The starting design was a 116-residue nanobody (VHH) that sat against the strands and neighbouring loops of its target, a ferroxidase from Tremellomycetes. All structures and binding outcomes described here were computed rather than measured.

Target sequence: MTTEEYERVSERDMDTLHENLEILCEDFGQGDWEVEYSSGVMNLTIPSHGTYVINKQPPNQQIWISSPVSGPSRFDYVGSEEEGRWVHHRRPEVKLGELLDSEMREILSSEGVDGKEWAGTGLR

Starting design: QVQLQESGGGLVQAGGSLRLSCVASGRLDSNYAMVWFRQAPGKERKFVAAILGSIINYAESVKGRFTISRDNAKNTVHLQMNSLKPEDTAVYYCHSEHLLRDLEYWGKGTQVTVSS

A model of the two together, with the target as the first chain:
Amino acid sequence: MTTEEYERVSERDMDTLHENLEILCEDFGQGDWEVEYSSGVMNLTIPSHGTYVINKQPPNQQIWISSPVSGPSRFDYVGSEEEGRWVHHRRPEVKLGELLDSEMREILSSEGVDGKEWAGTGLR
Amino acid sequence: QVQLQESGGGLVQAGGSLRLSCVASGRLDSNYAMVWFRQAPGKERKFVAAILGSIINYAESVKGRFTISRDNAKNTVHLQMNSLKPEDTAVYYCHSEHLLRDLEYWGKGTQVTVSS
């Protein structure tokens, strides 16, 4: 994919993720969950579980995450600009959106909150 | 091409401390995430701690008790384990993953046994 295509899909999806993580923090957090997104780096702080770091990696056209649940991972964009998905670099059955949705709902459950009430990251 | 060797495991009483080390046989620059996993008998391998540059993450079960650190000059990663509990009993594996290349390495593991 071209640099311009990568910047479009990565920024679109990081913006979508940011919006839905803000909803997570505001509506389901305990007042001390925070998300910040700046210069391609997103930090989601969940004091009881740690900090997610999610950032763009333009040189290899990936999104990188560091999860306090599953550790570090890298994701490639696979498919068309409109219908593609971020796919785990080594495990093609693992998708970024599904991974984050699952982990966030598990964290919410551990806090006594029904994770199904949160609509998810918005990523395919 | 890179081999990881863990050391520092052993038998310790609950409340005690151990320091694990993972030495790499090759150069691991700042583009490698260094990770500790553990596996209790009959259970799946679970994340413990990770370090990549200044980014450090811990599993909730060890936060505040374990500290991961990295000495790049010695190609070594440490896991300082304090206030050990019987549920920390497991084989601890060192893992490295290159951020930009398709390279990952696993150590053979070191046994940690915490007795009550």

Residues were numbered sequentially along each chain, not by an antibody scheme. Binder A33, V35 and F47 covered the target stretch from P68 to P72. In CDR2, L52 and I55 rested on target W64, and N57 hydrogen-bonded to target T51 and S66. CDR3 met target R74 through its backbone and target R90 through the acidic E97, D102 and E104. Each mutant was made from, and compared with, the best design so far, termed the incumbent.

R to E at position 101: predicted binding held steady versus the incumbent. Either residue bonded to target R74 through the backbone, which probably explained the tolerance of a charge reversal. R101 was retained.

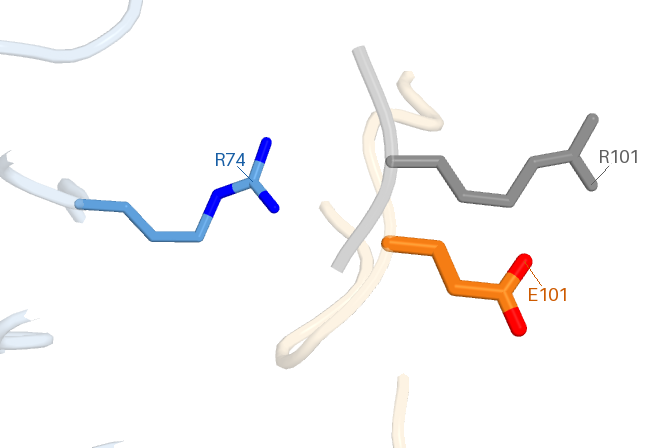
R to E at position 101 beside target R74, with the old side chain gray, the new one orange and the target blue. Each close-up shows one of several predicted models, with close polar atoms joined by dashes; the text goes by what most predictions agree on, which may be fewer bonds.

After A to D at position 33, in CDR1, the binder was predicted to hold the target about as tightly as the incumbent did. A salt bridge to target R74 replaced contact with target P72, but hydrogen bonds to the target backbone at T51 and P47 disappeared, perhaps cancelling the gain. A33 stayed.

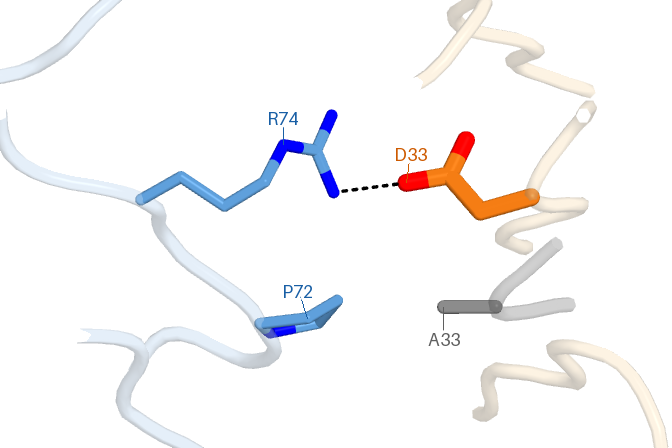
A to D at position 33, with target P72 and R74.

Predicted binding after E to Q at position 104 was on par with that of the incumbent. Glutamine still lay against target R90 but lost the salt bridge, suggesting that this charge pair was dispensable. The substitution was not kept.

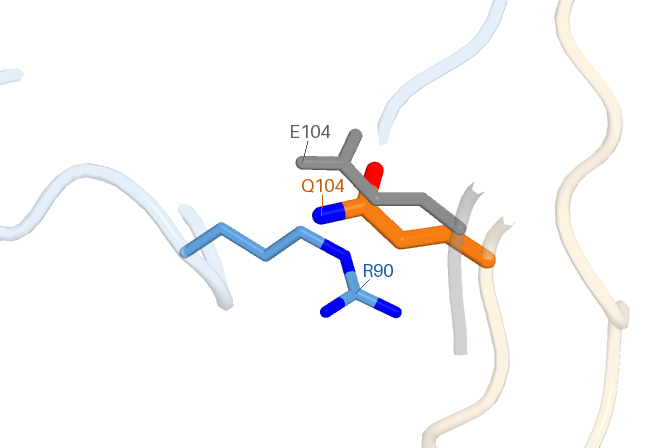
E to Q at position 104, with target R90.

R to N at position 101: modelled binding was essentially unchanged. The backbone bond to target R74 again survived, while binder E60 gained a hydrogen bond to target H49 and binder F47 left target V69. The incumbent stood.

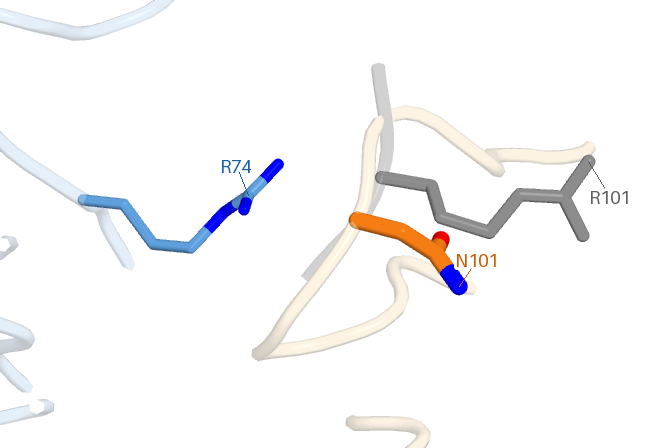
R to N at position 101, with target R74.

After N to R at position 57, the binder was expected to hold on more loosely than the incumbent. Asparagine had fitted among target T51, S66 and P68, where arginine may have been too long. The mutant could not be placed reliably and was dropped.

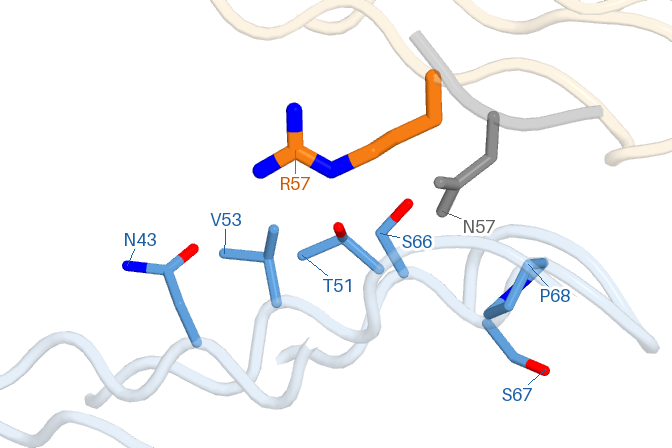
N to R at position 57, with target N43, T51, V53, S66, S67 and P68.

Computed binding after H to R at position 98, in CDR3, was worse than that of the incumbent. Histidine had made a backbone hydrogen bond to target R74, and the mutant's placement was uncertain, so the contacts left the loss unexplained. H98 stayed.

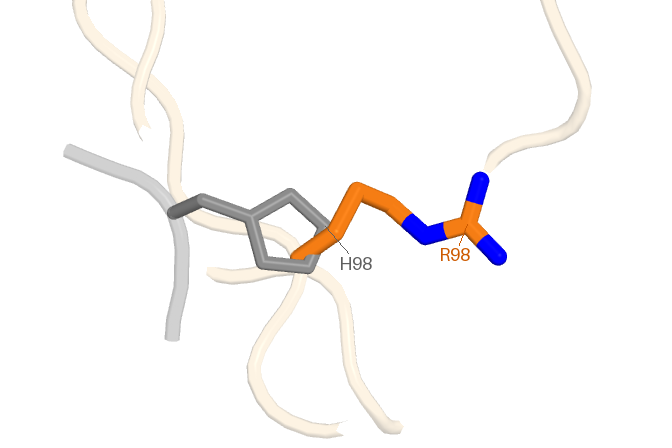
H to R at position 98, with no target residue near enough to be drawn.

L to Y at position 100, in CDR3: predicted binding improved over the incumbent. Leucine had only grazed target Q57 and N60, and tyrosine brushed these and target N55. Its hydroxyl may have suited these amide neighbours, although such faint contacts offered little explanation. This mutant became the incumbent.

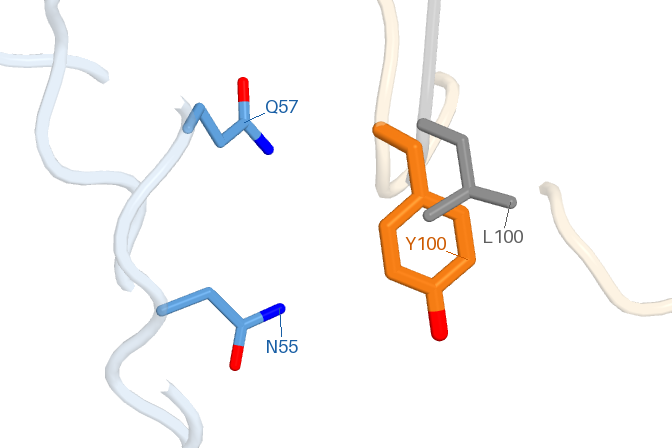
L to Y at position 100, with target N55 and Q57 and the old binder laid onto the new pose.

After L to P at position 99, the binder was predicted to hold on more tightly than the incumbent. Both residues rested on target W64 and made a backbone hydrogen bond to target Q57. With the contacts unchanged, a better fit of the smaller side chain was one possible reason. P99 was carried forward with Y100.

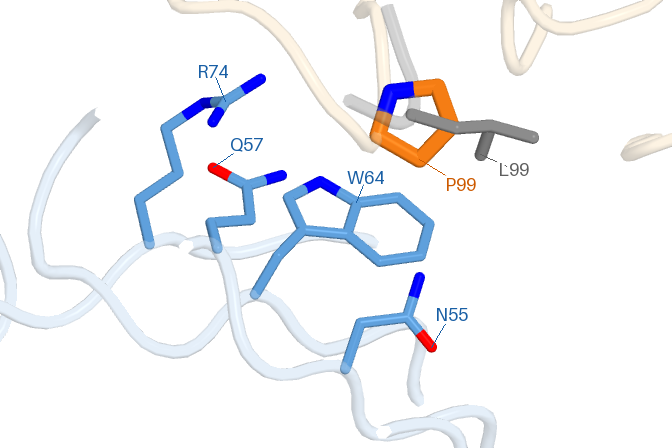
L to P at position 99, with target N55, Q57, W64 and R74.

Modelled binding after Y to Q at position 100 matched that of the incumbent. Glutamine lay closer against target Q57 than tyrosine had and added a backbone hydrogen bond to it, without net benefit. Either neutral polar residue seemed acceptable, and Y100 remained.

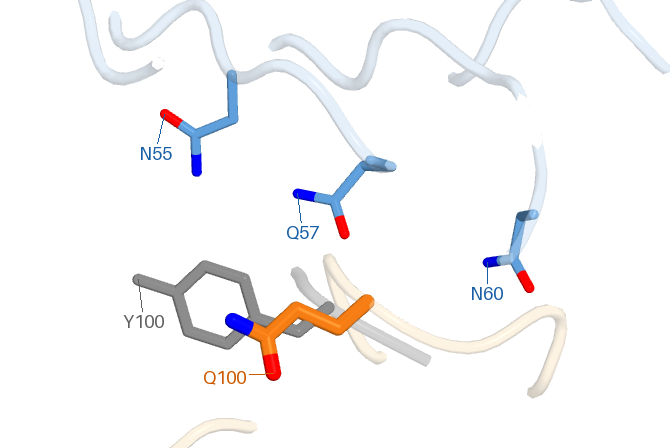
Y to Q at position 100, with target N55, Q57 and N60.

A to Y at position 33: predicted binding deteriorated sharply versus the incumbent. Alanine had scarcely reached target W64, whereas tyrosine pressed against it. Meanwhile binder P99 lost contact with target W64, and binder E97 with target P72, suggesting that the ring crowded out CDR3. The substitution was rejected.

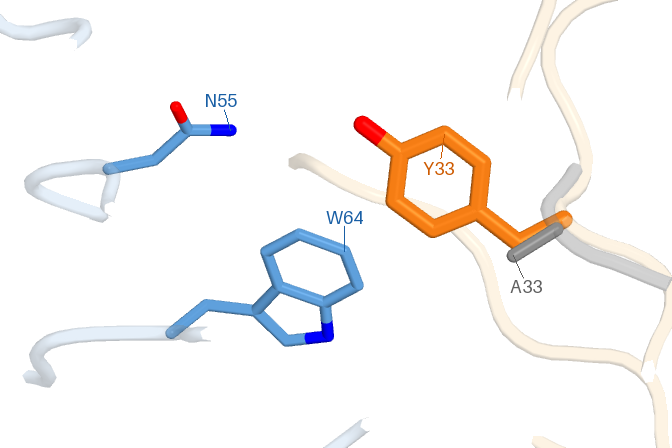
A to Y at position 33, with target N55 and W64.

After N to F at position 57, the binder was expected to hold on far more loosely than the incumbent. No dependable pose emerged, but a phenyl ring could not have reproduced asparagine's side-chain hydrogen bonding to the backbone of target T51, and may have been too bulky beside target P68. N57 was retained.

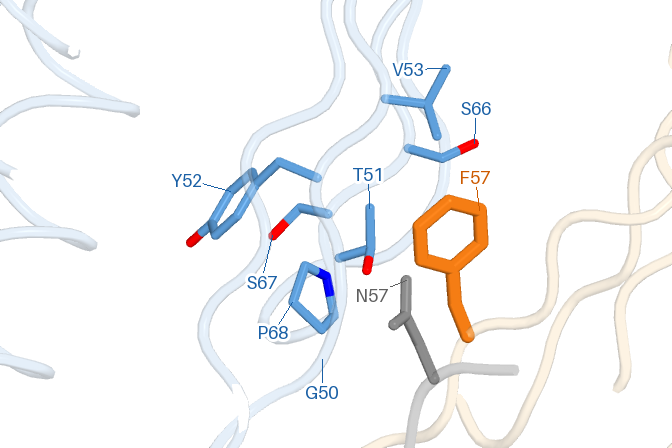
N to F at position 57, with target G50, T51, Y52, V53, S66, S67 and P68.

Computed binding after H to Q at position 98 was far worse than that of the incumbent, and the mutant's position on the target was unresolved. The backbone bond to target R74 did not explain this sensitivity. Since arginine had also fared poorly, the histidine ring may have helped to shape CDR3, and it was kept.

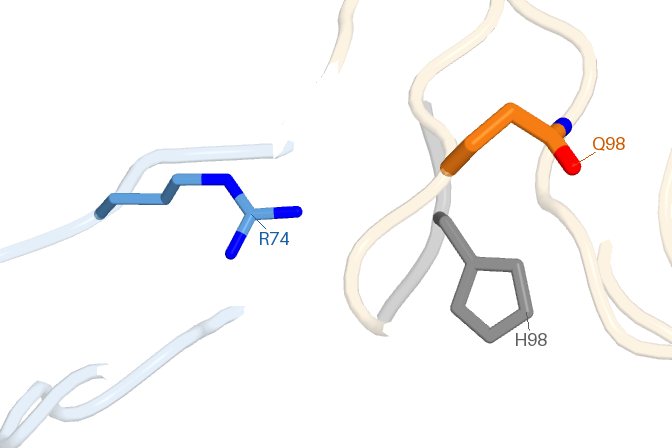
H to Q at position 98, with target R74 and the mutant laid onto the earlier design's pose.

N to W at position 57: predicted binding fell steeply versus the incumbent, and the mutant, which had no trustworthy pose, was discarded. Like arginine and phenylalanine, tryptophan was larger than asparagine, consistent with limited room between target T51 and P68.

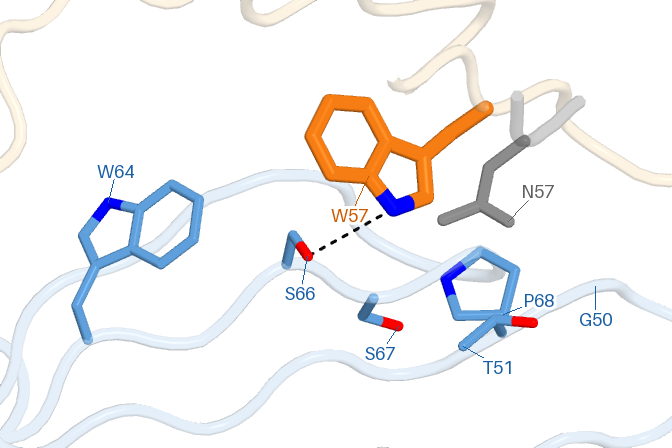
N to W at position 57, with target G50, T51, W64, S66, S67 and P68.

After P to T at position 99, the binder was predicted to hold on about as tightly as the incumbent. Threonine preserved the contacts with target W64 and Q57 and added a backbone hydrogen bond to target N55. This suggested that compactness mattered more than proline's rigidity. P99 remained.

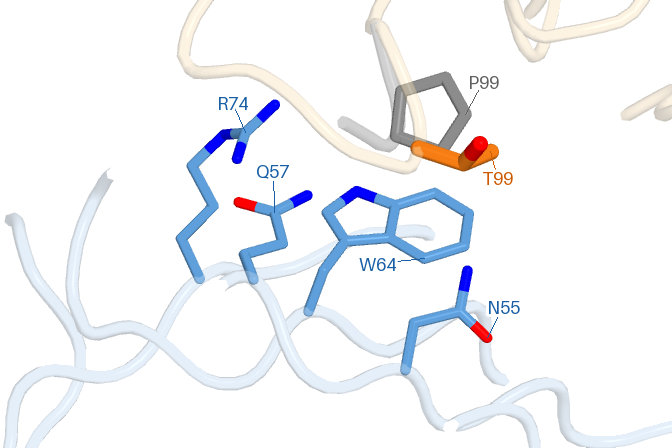
P to T at position 99, with target N55, Q57, W64 and R74.

Modelled binding after E to D at position 97 was better than that of the incumbent. Glutamate had by then formed a salt bridge with target R74 and lain against target P72. Aspartate preserved these interactions and also touched and hydrogen-bonded to target W64, while binder F47 gained contact with target V69. The shorter side chain apparently placed its carboxylate within reach of both arginine and indole. D97 was carried forward.

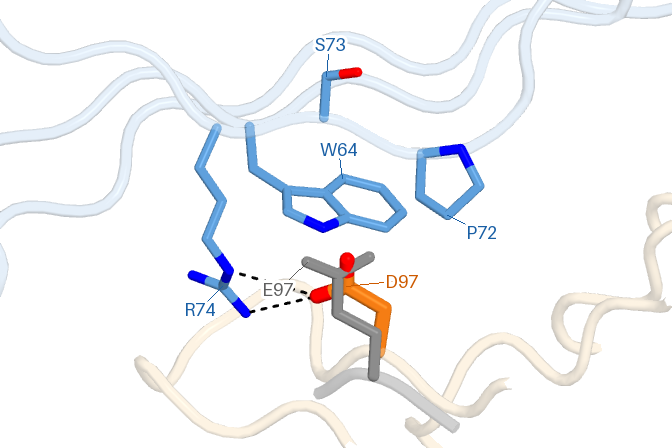
E to D at position 97, with target W64, P72, S73 and R74.

P to L at position 99: predicted binding deteriorated greatly versus the incumbent. The restored leucine kept proline's contacts with target Q57 and W64, but binder D97 no longer nestled against that tryptophan, and binder F37 parted from target P72. The extra bulk may have unsettled the surrounding interface, and P99 stayed.

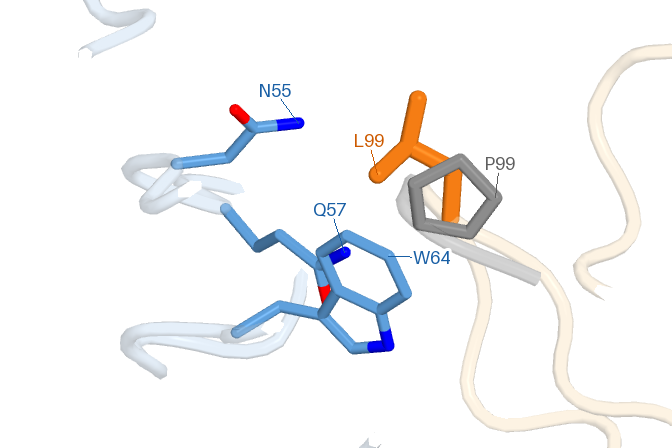
P to L at position 99, with target N55, Q57 and W64.

After Y to E at position 100, the binder was expected to hold on more loosely than the incumbent. Glutamate skimmed target N55 and Q57, as tyrosine had, along with target P59, while binder F47 and L52 lost touch with target V69 and V53, respectively. Because glutamine had been tolerated, the negative charge was a plausible cause. Y100 was retained.

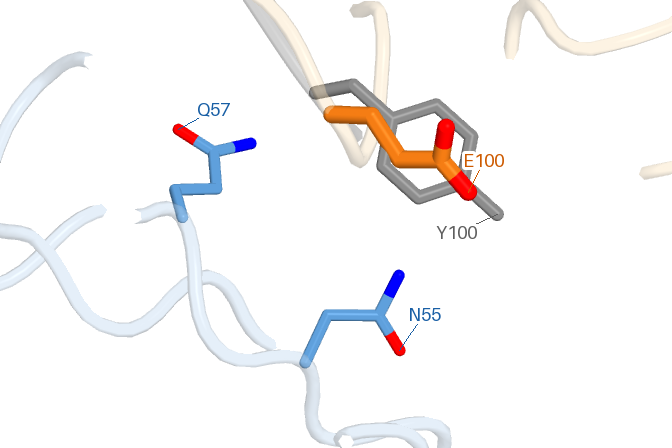
Y to E at position 100, with target N55 and Q57.

The best design overall carried D97, P99 and Y100, all in CDR3. It was predicted to bind far better than the starting design, and its interface was modelled with moderate confidence.

Final design: QVQLQESGGGLVQAGGSLRLSCVASGRLDSNYAMVWFRQAPGKERKFVAAILGSIINYAESVKGRFTISRDNAKNTVHLQMNSLKPEDTAVYYCHSDHPYRDLEYWGKGTQVTVSS

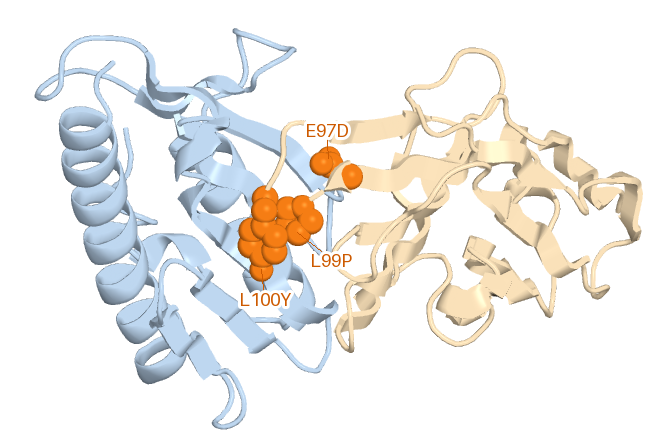
The final complex, with the target pale blue, the binder pale orange and the side chains that differ from the start as orange spheres.

The predictions favored a binder whose CDR3 fitted closely around target W64, R74 and Q57. This meant a short acid at binder position 97, histidine at 98, a compact proline or threonine at 99, and a neutral polar tyrosine or glutamine at 100. They also favored a small residue at 33 and asparagine at 57, bonded to the backbone of target T51. Hydrophobic binder residues completed the modelled interface, with V35, F37 and F47 over the target stretch from P68 to P72 and L52 on target V53 and W64, although none was varied. Binder positions 101 and 104 tolerated the charge changes tried. The choices to avoid, by these predictions, were large side chains at binder positions 33 and 57, arginine or glutamine at 98, leucine at 99 and glutamate at 100.